# Nanobody mutations against the PNKP phosphatase domain

The target is a polynucleotide kinase PNKP phosphatase domain-containing protein.

Target sequence: MIYFVDLDFTITDPTHRLTKMPTENLDKVESWIEYNKACGGDSPIYDVIRVINALSDNGHLIYILTGRSSHAYMETIDWLISNGVCFDKIFMRGRTDSRKDYHIKLEVIKSFDKDEVVGVFEDNPEVIKVLRENGYRVFDVGNHKDKTRADIANHGHD

Starting nanobody, numbered sequentially along the chain: QVQLVQSGGGLVQAGGSLRLSCAASVRIDSRYYLGWYRQAPGKQRELVADIINDDDTNYADSGKGRFTISRDNAKNTVYLQMNRLKPEDTAVYYCHALRFGRGSDEAWGQGTQVTVSS

Modelled complex:
């Protein structure tokens, strides 16, 4: 059975790189490249990673599903391996795909048979809402304190 | 522990083609990152191409459109097809395998020389 797992604010803490967020052209993939490529410094969210690894150890498939563009592919893979995350596939935003996270993520999830998908670990309220409206189970891991929801909401366009 | 054995290098004229092979000692499945790197004299080792999820390929700009990475799961082998070779492609080429997860397994091939004459 498949579990999809988000990265930023789900198993990684990107707080250290918030100063690299774009201040303009927030709907352009290129604007986010520097921010995304700095992900090697993210702190791991161990409690969620331990759950993910336990699911993998029990024979489930772990598919990473992130709005980061594939410009940050190597940095993302290096981080996942260095922090011992057990995963079977990774799906990233295409280098020219400027759509909102929920569009990209829903498209990937719908490419699998619904009976193969257990659910999605996710923190982004907008993504969670869209996934639930489409009949998917969501394991909401969001910390709803003062965080930069602007970077999540402004990446990409409808 | 995974071991990688490379073959297929050599001397070729500019405009020619070579196919590099990298055979793994264990079954390679979708949990493996597979990549080809190269190192020219006096330069740092650089990524040429990689493949993840069995079919998600990425290419460095230097070889994009000329190089193709592929894998044959039945033979536990990853390939780099290099077409329209240029003298600046002259380097030692290394394959790289990295298994995801706890106790991750990593290996580099022994390297194979590719020399492109003008």
């Amino acid at each position: 059975m498949i579990y999809f797992v988000d990265l930023d604010f789900t198993i990684t803490d990107p707080t250290h790189r918030l100063t690299k967020m774009p201040t303009e052209n927030l709907d352009k993939v290129e604007s986010w490249i520097e921010y995304n490529k700095a992900c090697g410094g993210d702190s791991p969210i161990y409690d969620v990673i331990r759950v993910i690894n336990a699911l993998s150890d029990n024979g489930h498939l772990i598919y990473i599903l992130t709005g980061r563009s594939s410009h940050a592919y190597m940095e993302t893979i290096d981080w996942l391996i260095s922090n011992g995350v057990c995963f079977d596939k990774i799906f990233m935003r295409g280098r020219t795909d400027s759509r909102k996270d929920y569009h990209i993520k829903l498209e990937v999830i719908k490419s699998f048979d619904k009976d193969e998908v257990v659910g999605v670990f996710e923190d982004n309220p907008e993504v969670i809402k869209v996934l639930r409206e489409n009949g998917y189970r969501v394991f909401d891991v969001g910390n709803h304190k003062d965080k930069t929801r602007a970077d999540i909401a402004n990446h990409g366009h409808d | 522990q995974v071991q990688l054995v490379q073959s297929g290098g050599g001397l070729v004229q500019a405009g020619g083609s070579l196919r590099l092979s990298c055979a793994a000692s264990v079954r390679i499945d979708s949990r493996y990152y597979l990549g080809w790197y190269r190192q020219a004299p006096g330069k740092q080792r650089e990524l040429v191409a990689d493949i993840i999820n069995d079919d998600d390929t990425n290419y460095a700009d230097s070889g994009k459109g000329r190089f193709t990475i592929s894998r044959d799961n039945a033979k536990n082998t990853v390939y780099l097809q290099m077409n329209r070779l240029k003298p600046e492609d002259t380097a030692v080429y290394y394959c790289h395998a990295l298994r995801f997860g706890r106790g991750s397994d990593e290996a580099w091939g022994q390297g194979t020389q590719v020399t492109v004459s003008s």

Every structure here is computed, and the binding outcomes are judged from those predictions rather than measured.

## 1. Ile51Ala

This mutation shortens a CDR2 residue whose contacts are unknown, since the starting binder has no reliable placement on the target. Once Ile51Ala is introduced, predicted binding weakens. The candidate also lacks a reliable placement, so contacts offer no explanation. The starting design remains the baseline.

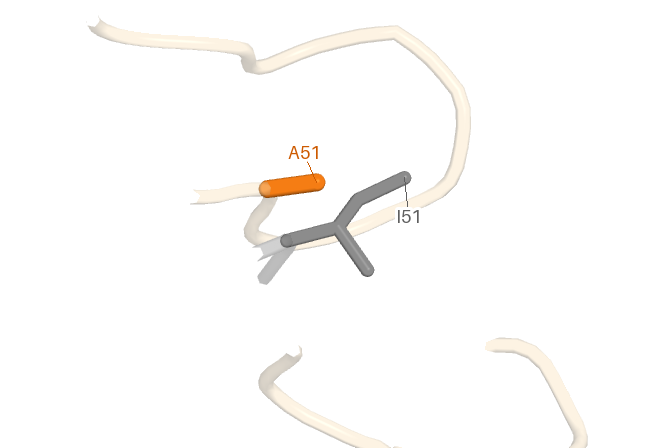
Ile51Ala, with no target residue near enough to draw; close-ups show old side chains in gray, new ones in orange and target residues in blue. The close-ups each come from a single predicted structure, whose polar contacts are dashed; the text counts only contacts that most of the models share.

## 2. Ile52Leu + Phe100Leu

Neither Ile52 in CDR2 nor Phe100 in CDR3 has established contacts. Modelling the pair suggests poorer binding. The placement stays uncertain, and neither mutation can be singled out. Both are dropped.

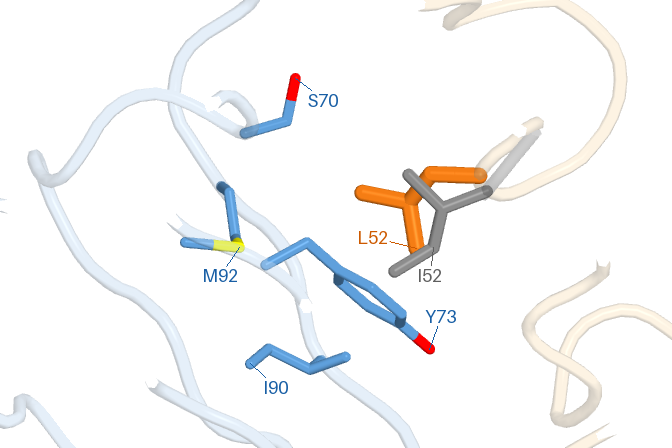
Ile52Leu near target Ser70, Tyr73, Ile90 and Met92, with the old binder overlaid on the new pose.

## 3. Arg31Tyr + Phe100Trp

Arg31 in CDR1 and Phe100 likewise have no known partners. In this model, the pair leaves the binder far better at binding, and a defined interface appears. Tyr31 rests against target Asp88 and hydrogen-bonds to it. Trp100 lies against target Ile77, Ile81 and Phe87 and hydrogen-bonds to the Phe87 backbone. Both rings combine a broad surface with a polar group, which may fix the binder's orientation, though their shares cannot be separated here. This candidate becomes the baseline.

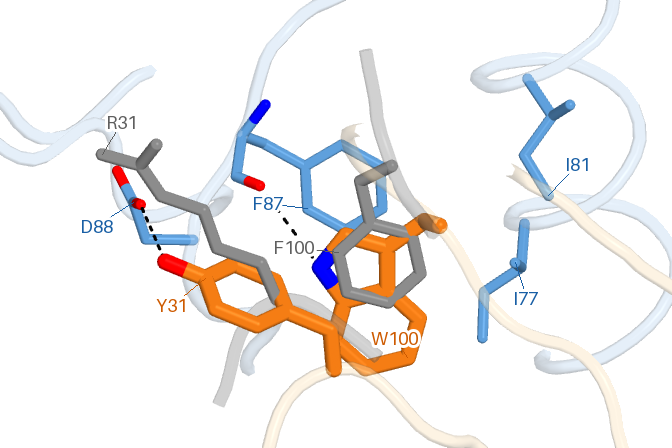
Arg31Tyr + Phe100Trp with target Ile77, Ile81, Phe87 and Asp88.

## 4. Leu98Phe

Leu98 in CDR3 touches the target's helical residues Ile77 and Ile81. The predicted verdict on Leu98Phe: greatly worsened. Phe98 keeps those contacts and adds target Met74, while Trp100 gains contact with target Asp88, including a backbone hydrogen bond. However, Trp100 loses target Ile77, and binder Tyr33 loses target Tyr73 and Ile77. The larger ring probably displaces its neighbours. Leu98 stays.

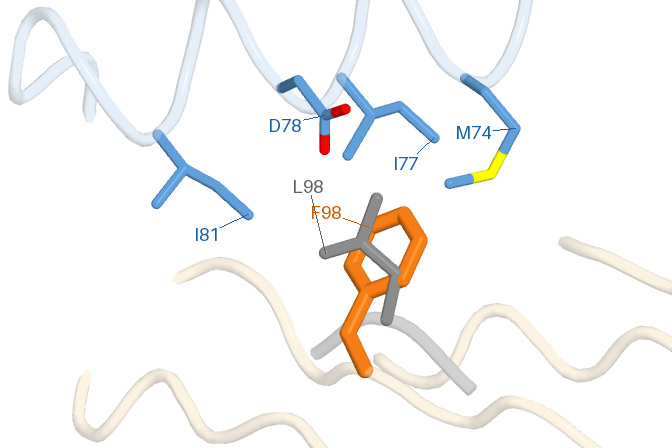
Leu98Phe with target Met74, Ile77, Asp78 and Ile81.

## 5. Tyr59Arg

Tyr59 in CDR2 only grazes Arg95 in a target loop. With Tyr59Arg, the binder is predicted to bind less tightly. Arg59 makes a backbone hydrogen bond to Arg95, binder Asp50 forms a salt bridge with that same residue, and Tyr33 reaches target Met74. These gains do not explain the decline, although bringing positive charges together may carry a cost. Tyr59 stays.

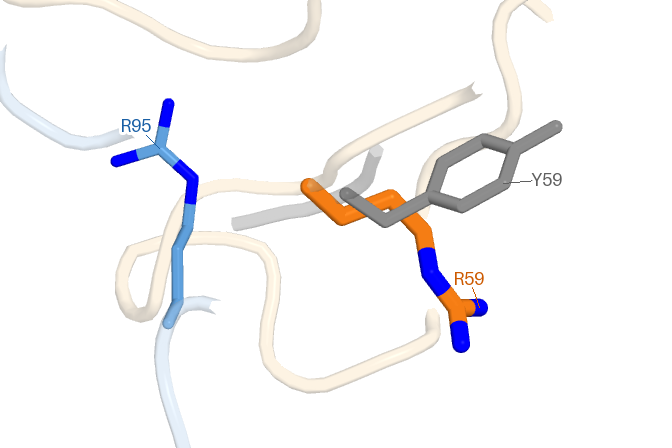
Tyr59Arg with target Arg95.

## 6. His96Tyr

His96 in CDR3 sits against Met74 on the target helix. If we introduce His96Tyr, the model gives tighter binding. Tyr96 has the same partner, so the gain may come from a larger aromatic face covering the methionine more fully. The mutation joins the baseline.

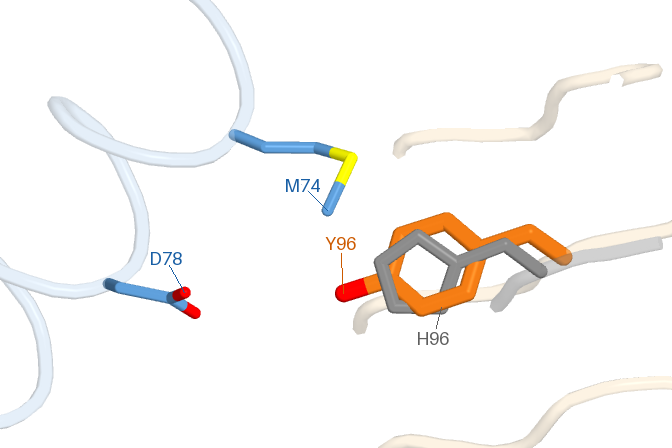
His96Tyr with target Met74 and Asp78.

## 7. Tyr31Val + Leu98Met

Tyr31 touches and hydrogen-bonds to target Asp88, while Leu98 covers target Ile77 and Ile81. Once both mutations are introduced, predicted binding becomes much weaker. Val31 has no lasting contact, and Met98 touches target Met74 instead.

The binder shifts: its Tyr33, Ile52 and Asn53 lose target Ile77, Ile90 and Lys89, respectively. Binder Asp50 gains a salt bridge to target Arg95, and binder Asp56 gains hydrogen bonds to target Ser70 and Arg95. These polar links apparently cannot replace the lost packing, but either mutation could be responsible. Neither is kept.

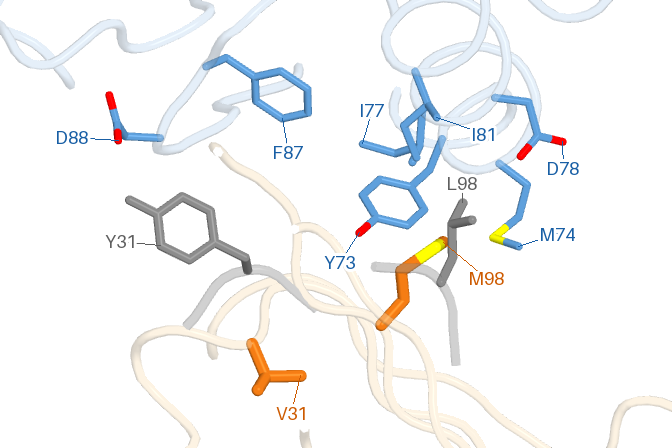
Tyr31Val + Leu98Met with target Met74, Ile77, Ile81 and Asp88.

## 8. Trp100Phe

Trp100 spans target Ile77, Ile81 and Phe87, with a hydrogen bond to the Phe87 backbone. Modelling Trp100Phe suggests far poorer binding, and the binder no longer settles reliably on the target. Phenylalanine is smaller and lacks the indole NH, so size, hydrogen bonding or both probably matter. This reversion isolates the value of Trp100, which stays.

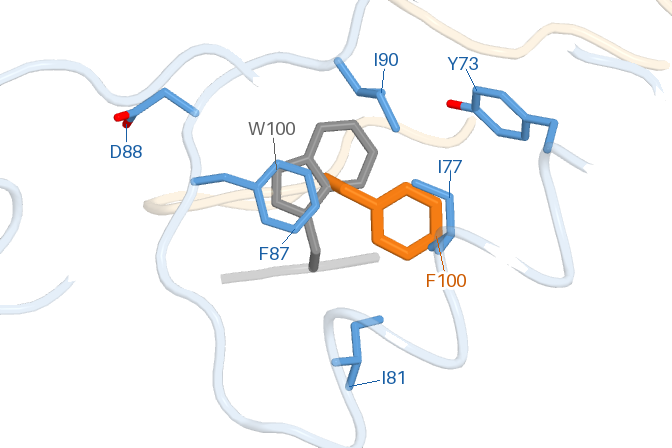
Trp100Phe with target Ile77, Ile81, Phe87 and Asp88.

## 9. Ile52Phe

Ile52 lies against Tyr73 on the target helix and Ile90 on a target strand. In this model, Ile52Phe leaves the binder much worse at binding. No dependable complex emerges, perhaps because the ring is too bulky for this space. The baseline is unchanged.

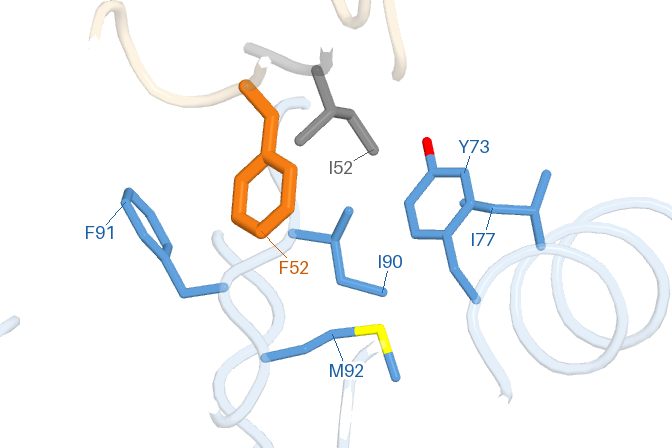
Ile52Phe with target Tyr73, Ile77 and Ile90.

## 10. Ile52Met

Here a flexible, unbranched chain replaces the isoleucine touching target Tyr73 and Ile90. The computed verdict on Ile52Met: sharply worsened. The placement again becomes uncertain. Hydrophobicity alone seems insufficient, and methionine may be too long. It is dropped.

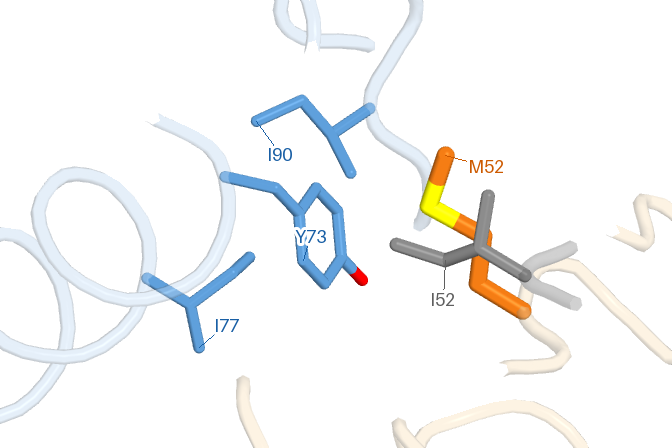
Ile52Met with target Tyr73, Ile77 and Ile90.

## 11. Ile52Val

This mutation trims one carbon from the same side chain beside target Tyr73 and Ile90. With Ile52Val, the binder is expected to bind more tightly. Val52 keeps Tyr73 but gives up Ile90, and the binder's framework Trp108 now reaches target Met74. A compact, beta-branched residue may let the surfaces settle together, consistent with the results for phenylalanine and methionine. Val52 enters the baseline.

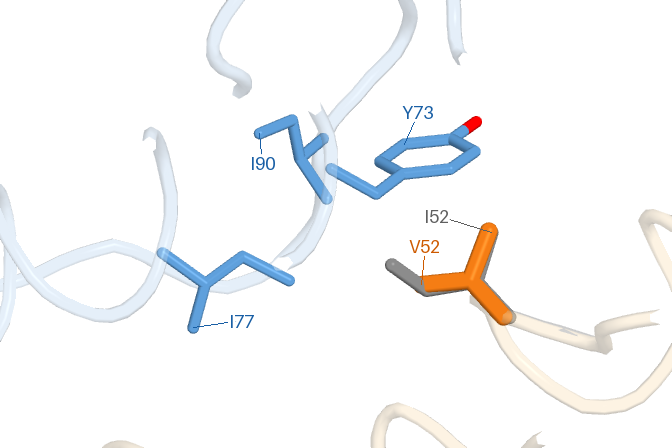
Ile52Val with target Tyr73, Ile77 and Ile90.

## 12. Asn53Thr

Asn53 in CDR2 touches Lys89 and hydrogen-bonds to the Ile90 backbone, both on the target strand. If we introduce Asn53Thr, the prediction is much looser binding, with no trustworthy placement. Threonine is polar, but its shorter, branched side chain may not reach the backbone. Asn53 stays.

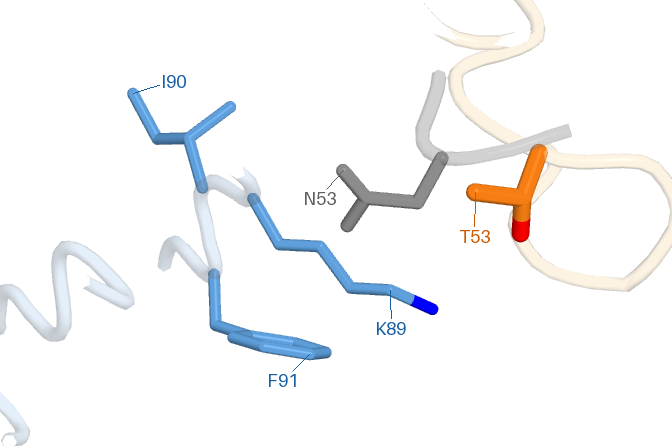
Asn53Thr overlaid on the baseline pose, with target Lys89, Ile90 and Phe91.

## 13. Asn53Met

Methionine replaces the amide beside target Lys89 and the Ile90 backbone. Once Asn53Met is introduced, the modelled binder becomes far weaker. Its position is unresolved, plausibly because a nonpolar chain cannot supply the hydrogen bond. The mutation is dropped.

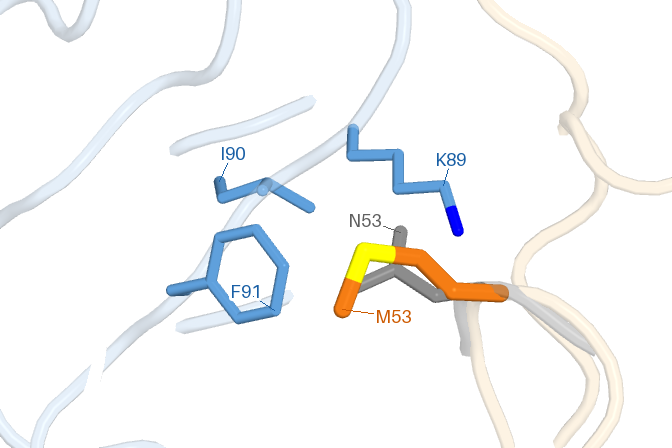
Asn53Met overlaid on the baseline pose, with target Lys89, Ile90 and Phe91.

## 14. Tyr96Thr

Tyr96 covers target Met74. Modelling Tyr96Thr suggests much poorer binding, and the complex becomes uncertain. Threonine keeps a hydroxyl but loses the ring. Together with the histidine result, this points to aromatic surface as the useful feature. Tyr96 stays.

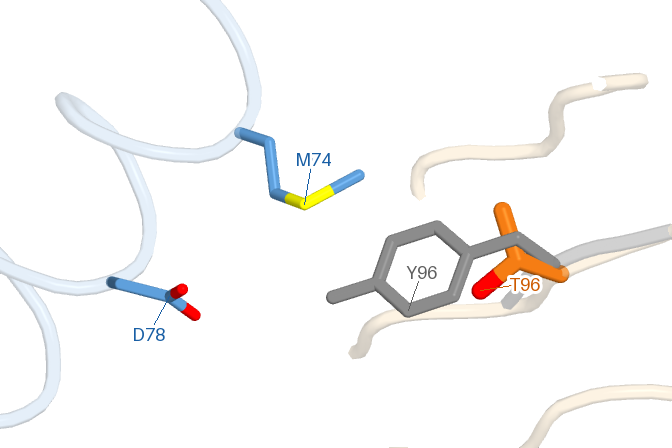
Tyr96Thr overlaid on the baseline pose, with target Met74 and Asp78.

## 15. Asn53Asp

This mutation keeps the shape of the residue touching target Lys89 and the Ile90 backbone, but adds a negative charge. In this model, Asn53Asp leaves the binder far worse at binding, without a dependable placement. Aspartate's side chain cannot donate a hydrogen bond, and nearby target Asp88 may repel it. All the replacements tried here lack asparagine's amide, which is probably what the strand requires. Asn53 stays.

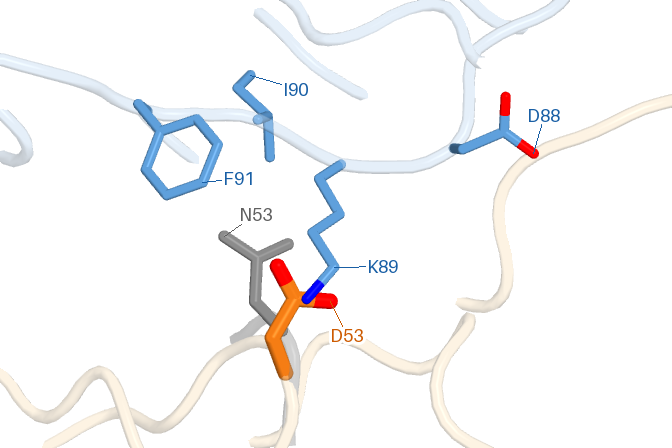
Asn53Asp overlaid on the baseline pose, with target Asp88, Lys89, Ile90 and Phe91.

## 16. Tyr31Ile

Tyr31 leans on target Asp88 and hydrogen-bonds to it. The predicted verdict on Tyr31Ile: greatly worsened. The binder's placement is no longer reliable. Like valine, isoleucine lacks both the ring and the hydroxyl, so it likely makes a poor partner for a carboxylate. This single mutation shows that Tyr31 matters in its own right, and it stays.

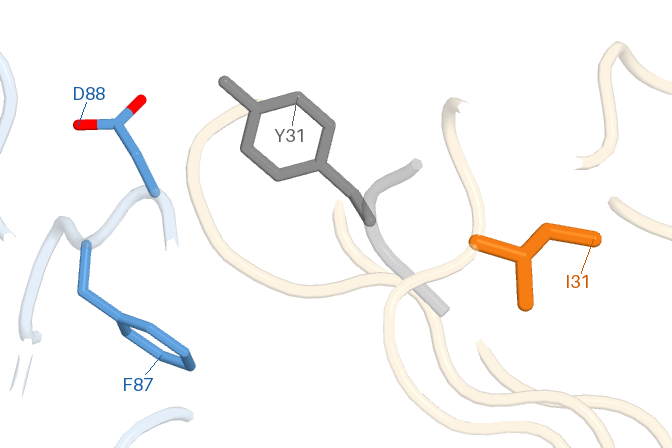
Tyr31Ile with target Phe87 and Asp88.

## 17. Leu98Gln

Leu98 bridges target Ile77 and Ile81. With Leu98Gln, the binder is predicted to bind much less tightly. Gln98 keeps Ile77 but loses Ile81. A polar amide probably suits this hydrophobic patch poorly, and the phenylalanine result suggests that shape matters too. Leu98 stays.

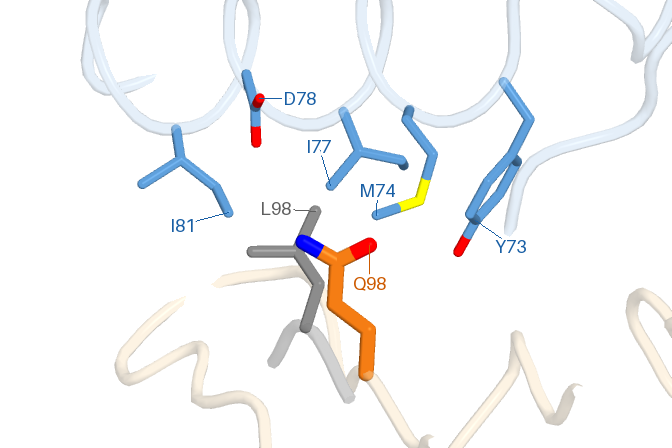
Leu98Gln with target Met74, Ile77, Asp78 and Ile81.

## Final design and target preferences

Candidate 11 is the best overall, carrying Arg31Tyr + Ile52Val + His96Tyr + Phe100Trp. It has a confidently modelled interface and far better predicted binding than the start.

Final sequence: QVQLVQSGGGLVQAGGSLRLSCAASVRIDSYYYLGWYRQAPGKQRELVADIVNDDDTNYADSGKGRFTISRDNAKNTVYLQMNRLKPEDTAVYYCYALRWGRGSDEAWGQGTQVTVSS

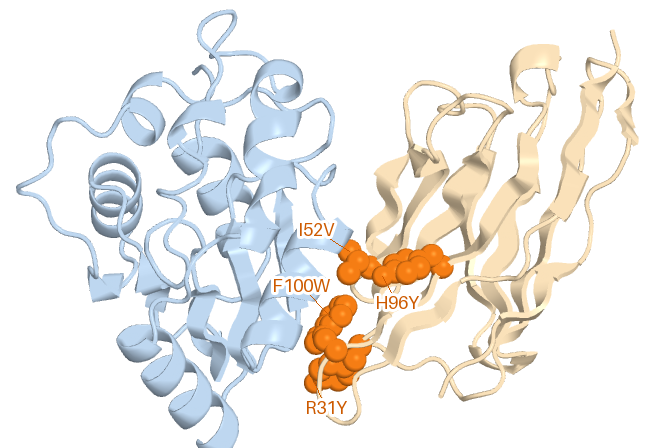
The final complex, with the target pale blue, the binder pale orange and side chains that differ from the start as orange spheres.

The predictions favor close hydrophobic coverage of the target helix. On the binder, that means tryptophan at 100 against target Ile77, Ile81 and Phe87, leucine at 98 across the same isoleucines, tyrosine at 96 over target Met74, and compact valine at 52 against target Tyr73.

Binder Tyr33, Ser104 and the framework residues Tyr37 and Trp108 complete this coverage, though none is tested by mutation. Binder Glu106 sits near the like-charged target Asp78, a possible liability that is also untested.

Beside the helix, the predictions favor specific hydrogen bonds: binder Tyr31 to target Asp88, Asn53 to the target's Ile90 backbone, and Trp100 to its Phe87 backbone. They argue against long or bulky residues at 52, phenylalanine or glutamine at 98, smaller side chains at 96 or 100, aliphatic residues at 31, and losing the amide at 53. Extra contacts alone are a poor guide, since both candidates that gain polar links to target Arg95 are predicted to bind less well.